Q: The target is a flavodoxin-like domain-containing protein from Actinomyces.

Target sequence: MATALIVVESYFGNTRLIAEAVAAGMIEGGVDTQVVDVSQAPSALPADLDLLVLGAPTHNRGLPTAVSRTKAREQAGSGEASPGIGEWLATTAIPASTDAAAFDTVISKGWLSGSAAKAIAKALQRHQGRRTSSVRSFVVTASKGPLADGEKTDAHSWGRELAASANGR

Starting antibody Fv, with heavy (HC) and light (LC) chains each numbered sequentially: VH: QVQLVQSGAEVKKPGASVKVSCKASGYKYRKVSFHWVRQAPGQGLEWMGYIRLYNGKTKYNEKFKGKATMTSDTSASTAYMELSSLRSDDTAVYYCARNQEHLFPGLDYWGQGTTVTVSS VL: DIVMTQSPSTLSASVGDRVTITCKASQSIDDYLAWYQQKPGKAPKLLISDADLLQSGVPSRFSGSGSGTEFTLTISSLQPDDFATYFCQQYYDPPMTFGQGTKLEIK

Structure prediction before any mutation:
């Protein structure tokens, strides 16, 4: 049975809700899937991990930074500074046989908005020498949410797609 | 696998209109835009505009406003482009292509093209 | 409109050569640039998105670089399948304009 890990950075719960919906779709598709916050993510990945899924909210057209995290934590009323997805990727080795996928949450701002998922894909190529097999964005209606209608259903469907790809490999 | 299949070649007289279709198969993701790109014989690629599948919102290259009308049928996963008042310089291959909204990774899937020939 | 200017317009090269195609934007487009390959009678195929992200299934001999106004597509060791016309396209601001194309021909 294929195994997957979803590592998520989230401040208002919306990116975590997407991660959980993706995991539910992957589990329905027969992939043993665990979701962890980036603050709890392992520094070493199992050599037999089939799929790594990375998720972050989009801040200032990209991945959260130390500054934007501080602002988000203040708005969420939570306290502990910790590294995010960008920093975790820079220091974590991903096994050569592990496929990678990325997602983000975005506030809809019209045609040309930035994407944390795009930043993750670039980081994977730049730091790990690998291509991202699938990338998706999910819309929140405001910084604190909620998710736009249908986004959790879309995330679940994407999870099933990821599972089918992982099992068909 | 996502596949875009376009309607067949058309031969039209000046002044007529034509409606080209573009059907996506294997497609489940709602947040896509269908772009229309033309290529006149021996020429480069020219962006005509897009339509967002899930809400029908359009953006036109100003050059083609009044010439092209883009519509969609979300339930059939199909985009359409109608060209009106055809002239001989509308002779071209018309491609549909897909873009994932918010990510803008480029036009990742293309239809096979529809040749429209306008001659008297 | 943002004008995309490719150079050269035609490039002759041999199998095994390293080739570079340049695309210049009339204003900054950040990294909102794609590269396409088109063979005669076929639809274009996306090679690279966002200036440097290789698409799935594209050989690793292709690479992209640049940001702002100047971008390059590089093929590190030319193969027979690579003789085609290459287009850049910006998607920073509508209309989403293409470069005029670079025809890569066998020497």
């Amino acid at each position: 049975m294929a195994t997957a890990l979803i590592v998520v950075e989230s401040y208002f719960g919306n990116t975590r809700l997407i991660a959980e919906a993706v995991a539910a779709g992957m589990i329905e598709g027969g992939v043993d899937t665990q979701v962890v916050d980036v603050s709890q993510a392992p520094s070493a990945l199992p050599a037999d991990l089939d799929l790594l899924v990375l998720g972050a909210p989009t801040h200032n057209r990209g991945l959260p930074t130390a500054v934007s995290r501080t602002k988000a934590r203040e708005q969420a009323g939570s306290g502990e500074a910790s590294p995010g997805i960008g920093e975790w990727l820079a220091t974590t080795a991903i096994p050569a046989s592990t496929d990678a996928a990325a997602f983000d949450t975005v506030i809809s701002k019209g045609w040309l908005s930035g994407s944390a998922a795009k930043a993750i894909a670039k980081a994977l190529q730049r730091h790990q020498g690998r291509r991202t097999s699938s990338v998706r964005s999910f819309v929140v209606t405001a910084s604190k949410g909620p998710l736009a209608d249908g986004e959790k259903t879309d995330a679940h469907s994407w999870g099933r797609e990821l599972a089918a790809s992982a099992n068909g490999r | 696998q996502v596949q875009l299949v376009q309607s067949g070649a058309e031969v039209k007289k000046p002044g007529a209109s034509v409606k080209v279709s573009c059907k996506a198969s294997g497609y489940k993701y709602r947040k896509v835009s269908f772009h229309w790109v033309r290529q006149a014989p021996g020429q480069g690629l020219e962006w005509m505009g897009y339509i967002r599948l899930y809400n029908g919102k359009t953006k036109y290259n100003e050059k083609f406003k009044g010439k092209a009308t883009m519509t969609s049928d979300t339930s059939a996963s199909t985009a359409y482009m109608e060209l009106s008042s055809l002239r001989s310089d509308d002779t071209a291959v018309y491609y549909c292509a897909r873009n994932q909204e918010h990510l803008f990774p480029g036009l990742d899937y293309w239809g096979q093209g529809t040749t429209v020939t306008v001659s008297s | 409109d943002i004008v995309m200017t490719q150079s050269p317009s035609t490039l002759s090269a041999s199998v095994g050569d390293r080739v570079t195609i340049t695309c210049k934007a009339s204003q900054s487009i950040d990294d909102y640039l794609a590269w396409y390959q088109q063979k005669p009678g076929k639809a274009p195929k996306l090679l690279i998105s966002d200036a440097d992200l290789l698409q799935s299934g594209v050989p690793s001999r292709f690479s992209g670089s640049g940001s702002g106004t100047e971008f390059t597509l590089t093929i590190s060791s030319l193969q027979p399948d690579d003789f085609a016309t290459y287009f850049c396209q910006q998607y920073y601001d509508p209309p989403m304009t293409f470069g005029q194309g670079t025809k890569l021909e066998i020497k």

A: Every structure and outcome here is a model's prediction, not an experimental measurement.

Q: What's the binding verdict on HC Gln100 to Glu, Glu101 to Asn and Leu103 to Lys together?

A: Favorable: stronger binding is predicted, and this becomes the incumbent, the design to build on. In CDR-H3, Glu100 turns a glancing contact into a salt bridge with target Arg136 and a hydrogen bond to Ser134. HC Asn101, unlike the glutamate, bonds to target Ser137. Where leucine lay against target Val135 to Ser137, HC Lys103 bonds to target Ser113 and the backbone of Ser108 and Gly110. An amine suits those oxygens, though this step cannot apportion credit.

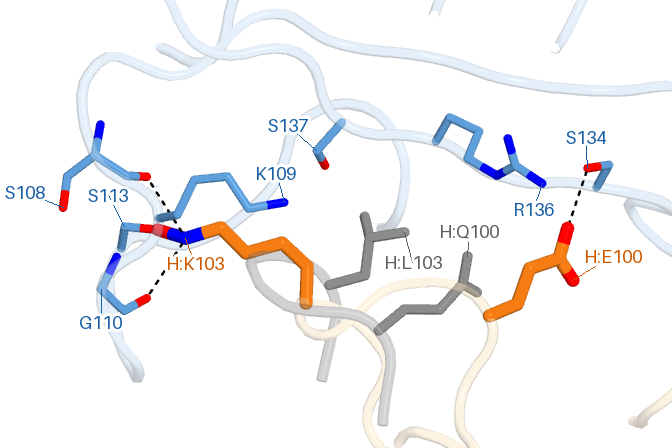
HC Leu103 to Lys and Gln100 to Glu, old side chains gray and new orange, with target residues including Ser108, Ser113 and Arg136 in blue. These views use one predicted model apiece and draw its polar contacts as dashes; the text follows the consensus of the predictions, so the two can differ.

Q: Could HC Asn101 to Asp, with LC Asp93 to Ile and Met96 to Leu, give a tighter hold?

A: No, the modelled hold is looser. HC Asp101 lets go of target Arg136 and Ser137, and HC Lys103 loses its bonds to target Gly110 and Ser113. Both CDR-L3 positions meet target Trp111 much as before, so the CDR-H3 change is the likelier cause.

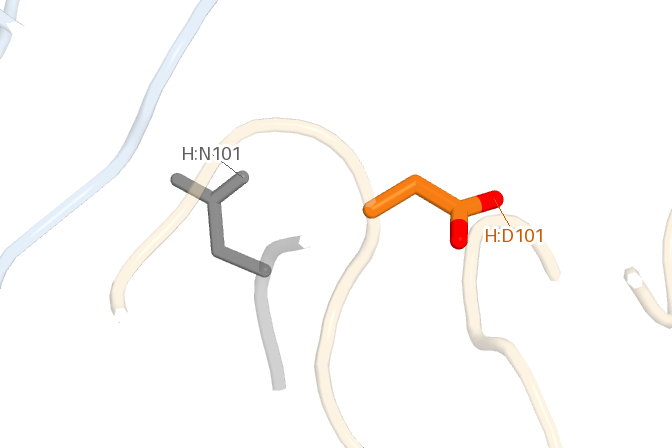
HC Asn101 to Asp, with the old binder laid onto the new pose and no target residue near enough to draw.

Q: Say what LC Tyr32 to Lys does to the interaction.

A: It is predicted to loosen it greatly. This CDR-L1 tyrosine hydrogen-bonds to target Arg61 and rests against Leu112; with lysine, the antibody cannot be placed reliably. Losing the ring and adding positive charge near an arginine may both hurt.

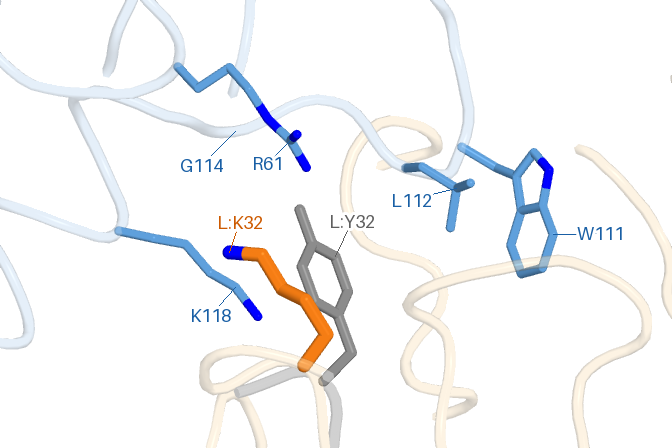
LC Tyr32 to Lys, with target Arg61, Trp111, Leu112 and Lys118.

Q: Would one expect HC His102 to Pro to bind less well than the incumbent?

A: No, comparable binding is expected, and histidine stays. It only grazes target Lys109, and proline only grazes target Trp111, so little seems at stake at this CDR-H3 position. The salt bridge from HC Glu100 to target Arg136 disappears without evident cost.

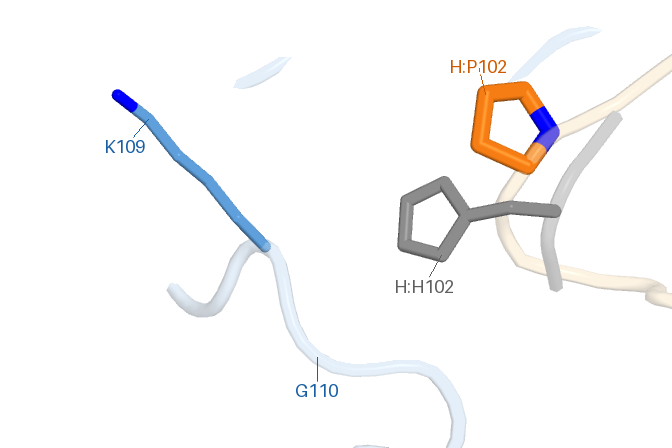
HC His102 to Pro, with target Lys109 and Gly110.

Q: What's the verdict on returning HC Lys103 to Leu?

A: Unfavorable: much weaker predicted binding, with no dependable pose. Leucine's side chain cannot make lysine's hydrogen bonds to target Ser108, Gly110 and Ser113. The starting design does dock with leucine, but the remodelled loop appears to rely on lysine as an anchor.

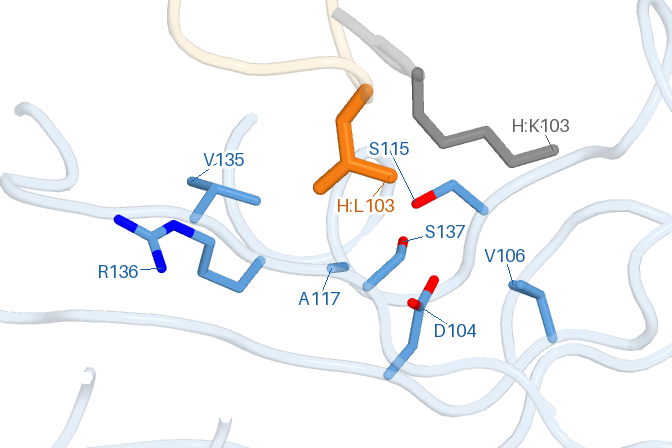
HC Lys103 to Leu, with target Val106, Ser115, Val135 and Ser137.

Q: Could LC Tyr32 to Phe, Tyr91 to Phe and Tyr92 to Glu tighten the hold?

A: No, a looser hold is predicted. LC Phe32 lacks the hydroxyl for bonding to target Arg61, and LC Asp30 loses its salt bridge to that arginine. In CDR-L3, position 91 drops its backbone hydrogen bond to target Trp111, and Glu92 gives up tyrosine's contact with target Leu112. Any of these could contribute.

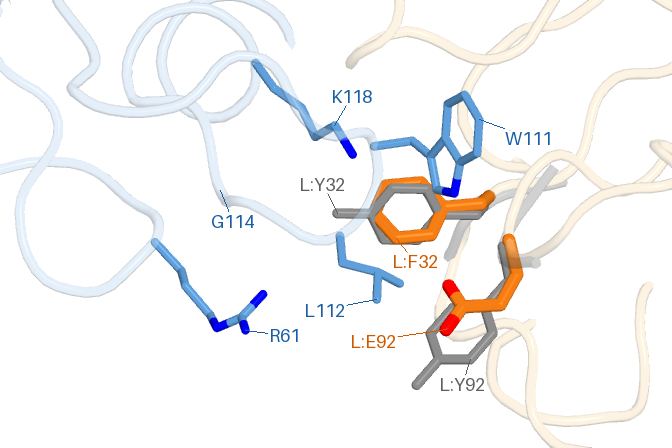
LC Tyr32 to Phe and Tyr92 to Glu, with target Arg61, Trp111 and Leu112.

Q: Say what HC Leu53 to Phe does to the interaction.

A: Nothing notable in the prediction, so the incumbent stands. Neither side chain at this CDR-H2 position stays in contact with the target, which probably leaves the ring nothing to offer. HC Asn101 loses a hydrogen bond to target Ser137 with no clear penalty.

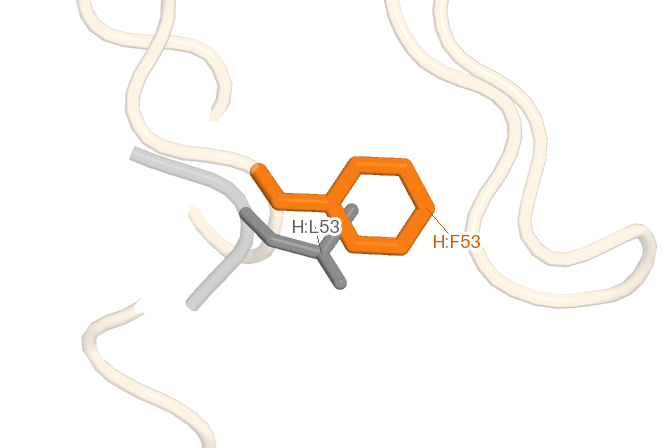
HC Leu53 to Phe, with no target residue close enough to show.

Q: Is weaker binding expected from LC Met96 to Phe?

A: No, similar binding is expected, and methionine is kept. Both residues lie against target Trp111, suggesting that either hydrophobic group serves at this CDR-L3 position. A new hydrogen bond from HC Tyr29 to the target's Ser137 backbone brings no clear gain.

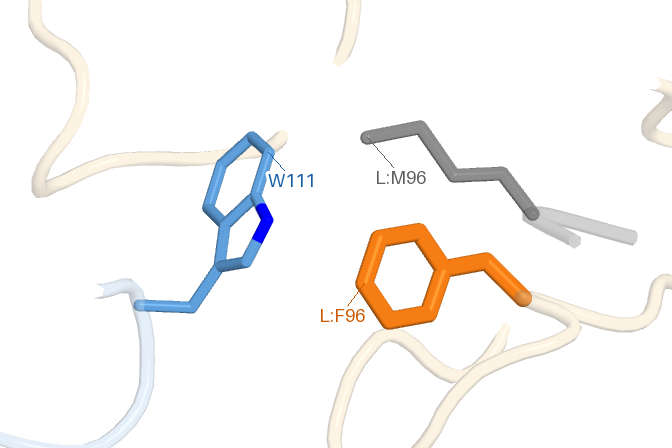
LC Met96 to Phe, with target Trp111.

Q: What's the verdict on HC His102 to Gln with LC Leu53 to Ile and Asp93 to Trp?

A: Unfavorable: computed binding is far weaker. In the incumbent, LC Leu53 in CDR-L2 sits against Ala121 and Lys122 of a target helix, while the other two positions only skim the target. The variant has no trustworthy pose, so contacts cannot show which mutation is responsible.

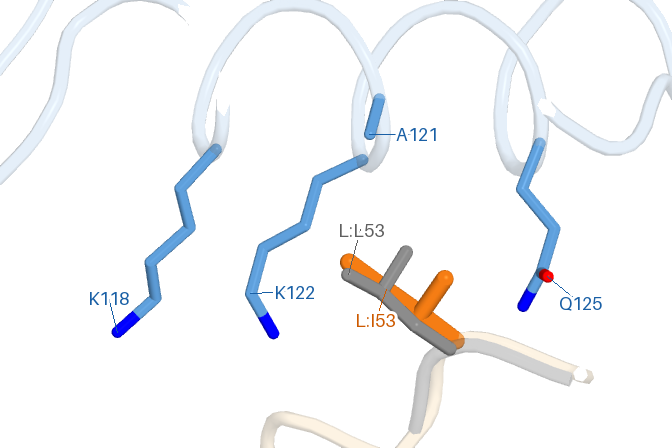
LC Leu53 to Ile, with target Lys118, Ala121, Lys122 and Gln125.

Q: Could LC Tyr32 to Thr give a tighter hold?

A: No, the predicted hold is far looser. Threonine meets target Ser113 but gives up Arg61 and Leu112, and HC Lys103 loses its bond to the target's Gly110 backbone. Taken with the lysine variant, this suggests the position needs tyrosine's ring and reach, beyond simply a polar group.

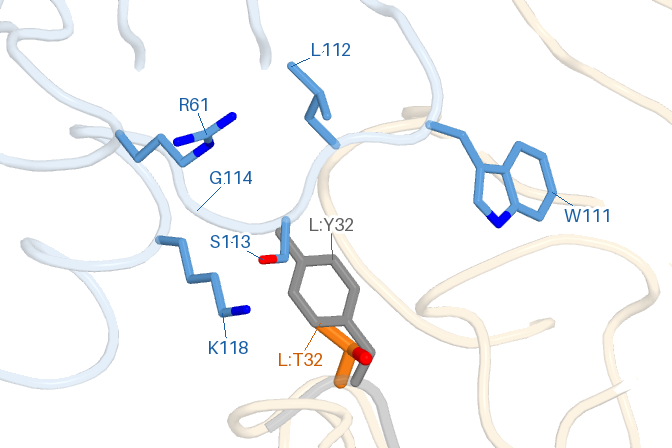
LC Tyr32 to Thr, with target Arg61, Leu112 and Ser113.

Q: Say what HC Lys31 to Thr, Glu100 to Arg and Phe104 to Met do together.

A: They tighten the modelled interaction, and all three enter the incumbent. Salt bridges are actually lost: HC position 31 to target Glu151 and Asp154, HC position 100 to target Arg136, and LC Asp30 to target Arg61. HC Arg100 instead makes a backbone hydrogen bond with target Arg136, and HC Met104 keeps target Lys118 and Val135 while releasing Ser115 and Ala117. In CDR-H1, Tyr27 and Tyr29 settle against target Ser157, with Tyr27 also reaching target Arg160. That new packing may outweigh exposed charge pairs, which water competes for.

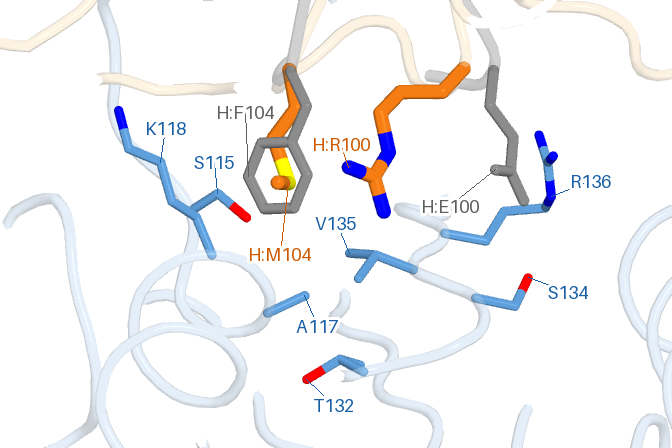
HC Phe104 to Met and Glu100 to Arg, with target Lys118, Val135 and Arg136.

Q: Would one expect LC Ser56 to Met to bind less well than the incumbent?

A: No, better binding is expected, and the mutation is carried forward. Serine in CDR-L2 only brushes the target loop from Arg131 to Ser133, whereas the longer methionine lies against both those residues, plausibly burying more surface. Elsewhere, HC Tyr27 shifts from target Arg160 and Glu161 to hydrogen-bond with Asp154, and HC Asn101 gains contact with target Val135.

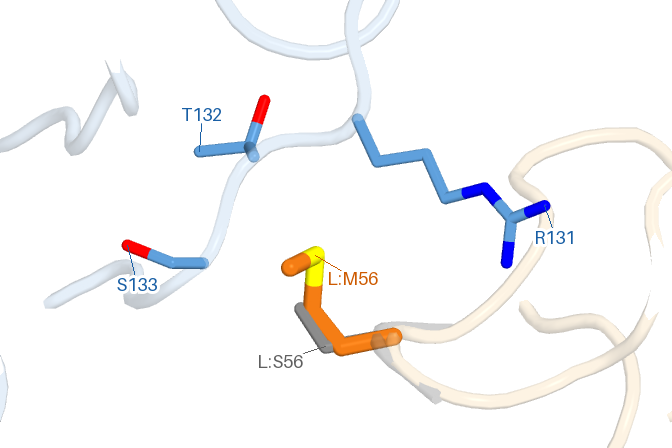
LC Ser56 to Met, with target Arg131, Thr132 and Ser133.

Q: What's the verdict on HC Arg100 to Glu and His102 to Pro with LC Tyr91 to Phe?

A: Unfavorable: much weaker binding is predicted. HC Glu100 regains the salt bridge to target Arg136 but sits near target Glu161, where like charges may repel. HC Pro102 loses histidine's close fit with target Lys109 and Ser137, and CDR-H1 loses contacts with target Asp154. LC Phe91 keeps the backbone bond to target Trp111, so suspicion falls more on the HC mutations.

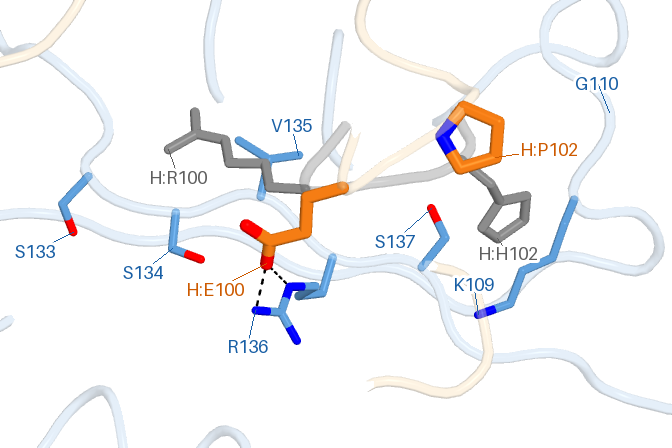
HC Arg100 to Glu and His102 to Pro, with target Lys109, Arg136 and Ser137.

Q: Could HC Arg100 to Glu, His102 to Pro and Met104 to Phe tighten the hold?

A: No, the computed hold is much looser. HC Glu100 again pairs with target Arg136 while lying near Glu161, and HC Pro102 lacks the contact with target Ser137. Although HC Phe104 adds target Ala117, HC Tyr27 and Arg30 lose hydrogen bonds to target Asp154. The pair shared with the previous step looks costly, though neither mutation is isolated on this incumbent.

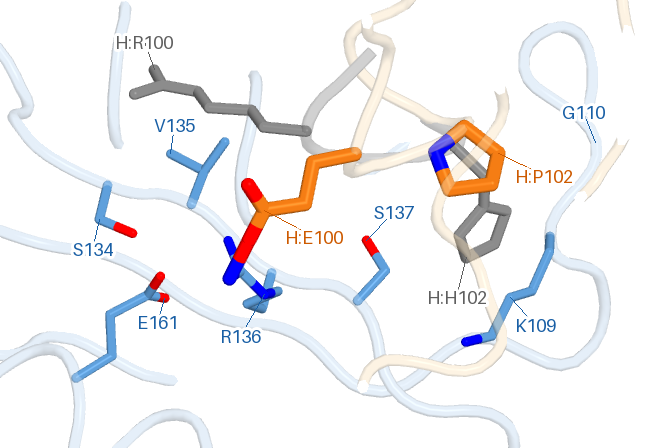
HC Arg100 to Glu and His102 to Pro, with target Lys109, Arg136 and Glu161.

Q: Say what HC Tyr29 to Trp and Val32 to Trp, with LC Tyr32 to Ile, do to the interaction.

A: They loosen it sharply in the prediction. HC Tyr29 nestles among target Arg136, Asp154, Trp158 and Glu161, hydrogen-bonding to the glutamate. Neither new CDR-H1 tryptophan keeps a lasting contact, perhaps because of their bulk. LC Ile32 also loses tyrosine's bond to the target's Trp111 backbone, so both chains give something up.

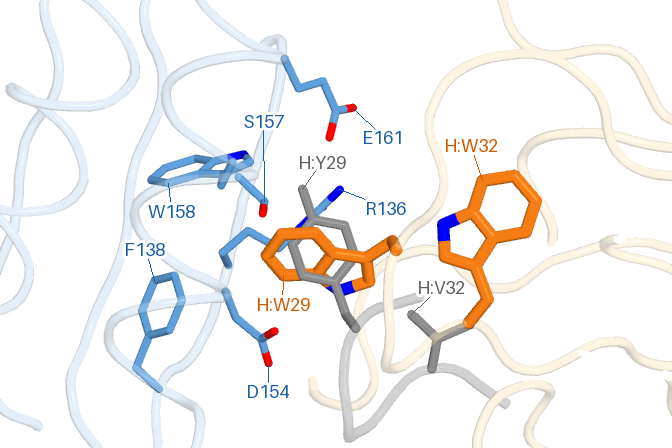
HC Tyr29 to Trp and Val32 to Trp, with target Arg136, Asp154, Trp158 and Glu161.

Q: Is weaker binding expected from HC Met104 to Phe alone?

A: Yes, weaker binding is predicted. The ring keeps target Lys118 and Val135 and adds Ala117, but HC Asn101 loses contact with target Val135 and its bond to the Ser137 backbone, while LC Leu53 parts from target Gln125. Flexible methionine may let its neighbours sit better.

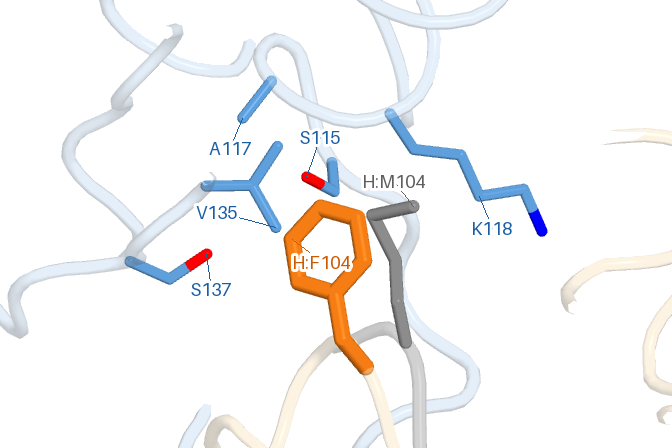
HC Met104 to Phe, with target Ala117, Lys118 and Val135.

Q: What's the verdict on HC His102 to Pro and Met104 to Phe with LC Gln55 to Arg?

A: Unfavorable: predicted binding is weaker. LC Arg55 preserves the backbone hydrogen bond to target Arg131, but HC Pro102 lacks the contact with target Ser137, and HC Tyr27 moves from target Asp154 and Ser157 toward Glu161. HC Phe104 is unfavorable by itself and may account for some of the loss.

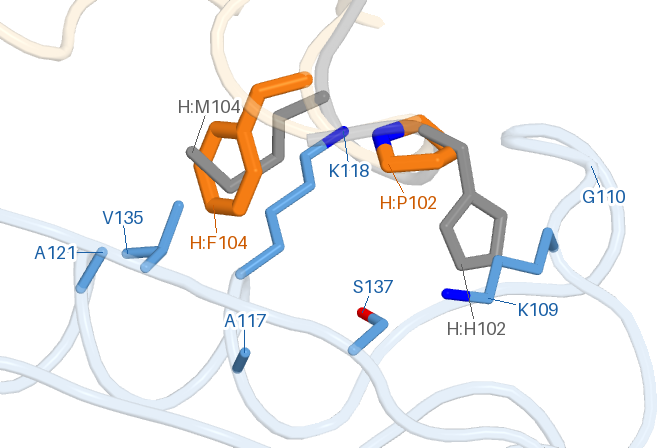
HC His102 to Pro and Met104 to Phe, with target Lys109, Ala117, Lys118 and Val135.

Q: Which design comes out best overall?

A: The incumbent that gained LC Ser56 to Met, which also carries HC Lys31 to Thr, Gln100 to Arg, Glu101 to Asn, Leu103 to Lys and Phe104 to Met. It is predicted to bind far better than the start, with a confidently modelled interface.

Final sequence: VH: QVQLVQSGAEVKKPGASVKVSCKASGYKYRTVSFHWVRQAPGQGLEWMGYIRLYNGKTKYNEKFKGKATMTSDTSASTAYMELSSLRSDDTAVYYCARNRNHKMPGLDYWGQGTTVTVSS VL: DIVMTQSPSTLSASVGDRVTITCKASQSIDDYLAWYQQKPGKAPKLLISDADLLQMGVPSRFSGSGSGTEFTLTISSLQPDDFATYFCQQYYDPPMTFGQGTKLEIK

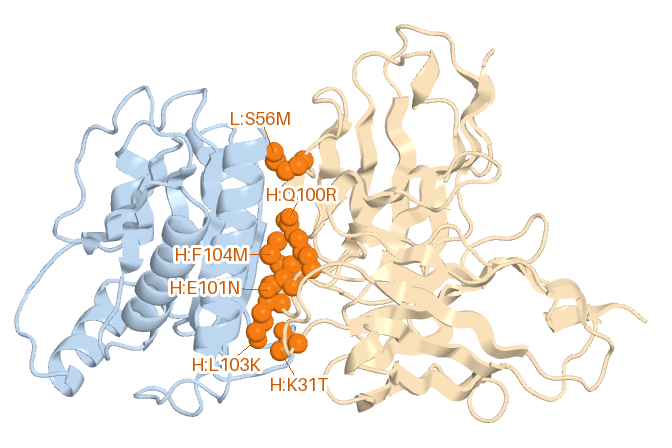
The final complex, target pale blue and binder pale orange, with side chains that differ from the start as orange spheres.

Q: What does this target want from a binder?

A: The predictions favor lysine at HC 103, donating hydrogen bonds into the target loop from Ser108 to Gly114. Beside it, they favor neutral Asn101 and flexible Met104 along the target strand from Val135 to Ser137. They also favor tyrosines: HC 27 and 29 against the target helix around Asp154 and Glu161, and LC 32 against target Trp111 and Leu112. LC Met56 supplies a long nonpolar chain for target Arg131 and Ser133. Acidic LC Asp31, Asp50 and Asp52 complement target Lys118 and Lys122, though no step varies them.

The predictions argue against replacing LC Tyr32 or HC Lys103, and against phenylalanine at HC 104 in the final design. Less certainly, since they come bundled with other mutations, they disfavor tryptophans in CDR-H1, an acid at HC 101, and HC Glu100 paired with Pro102. An added salt bridge or contact is not favored when the surrounding hydrogen bonds and packing give way.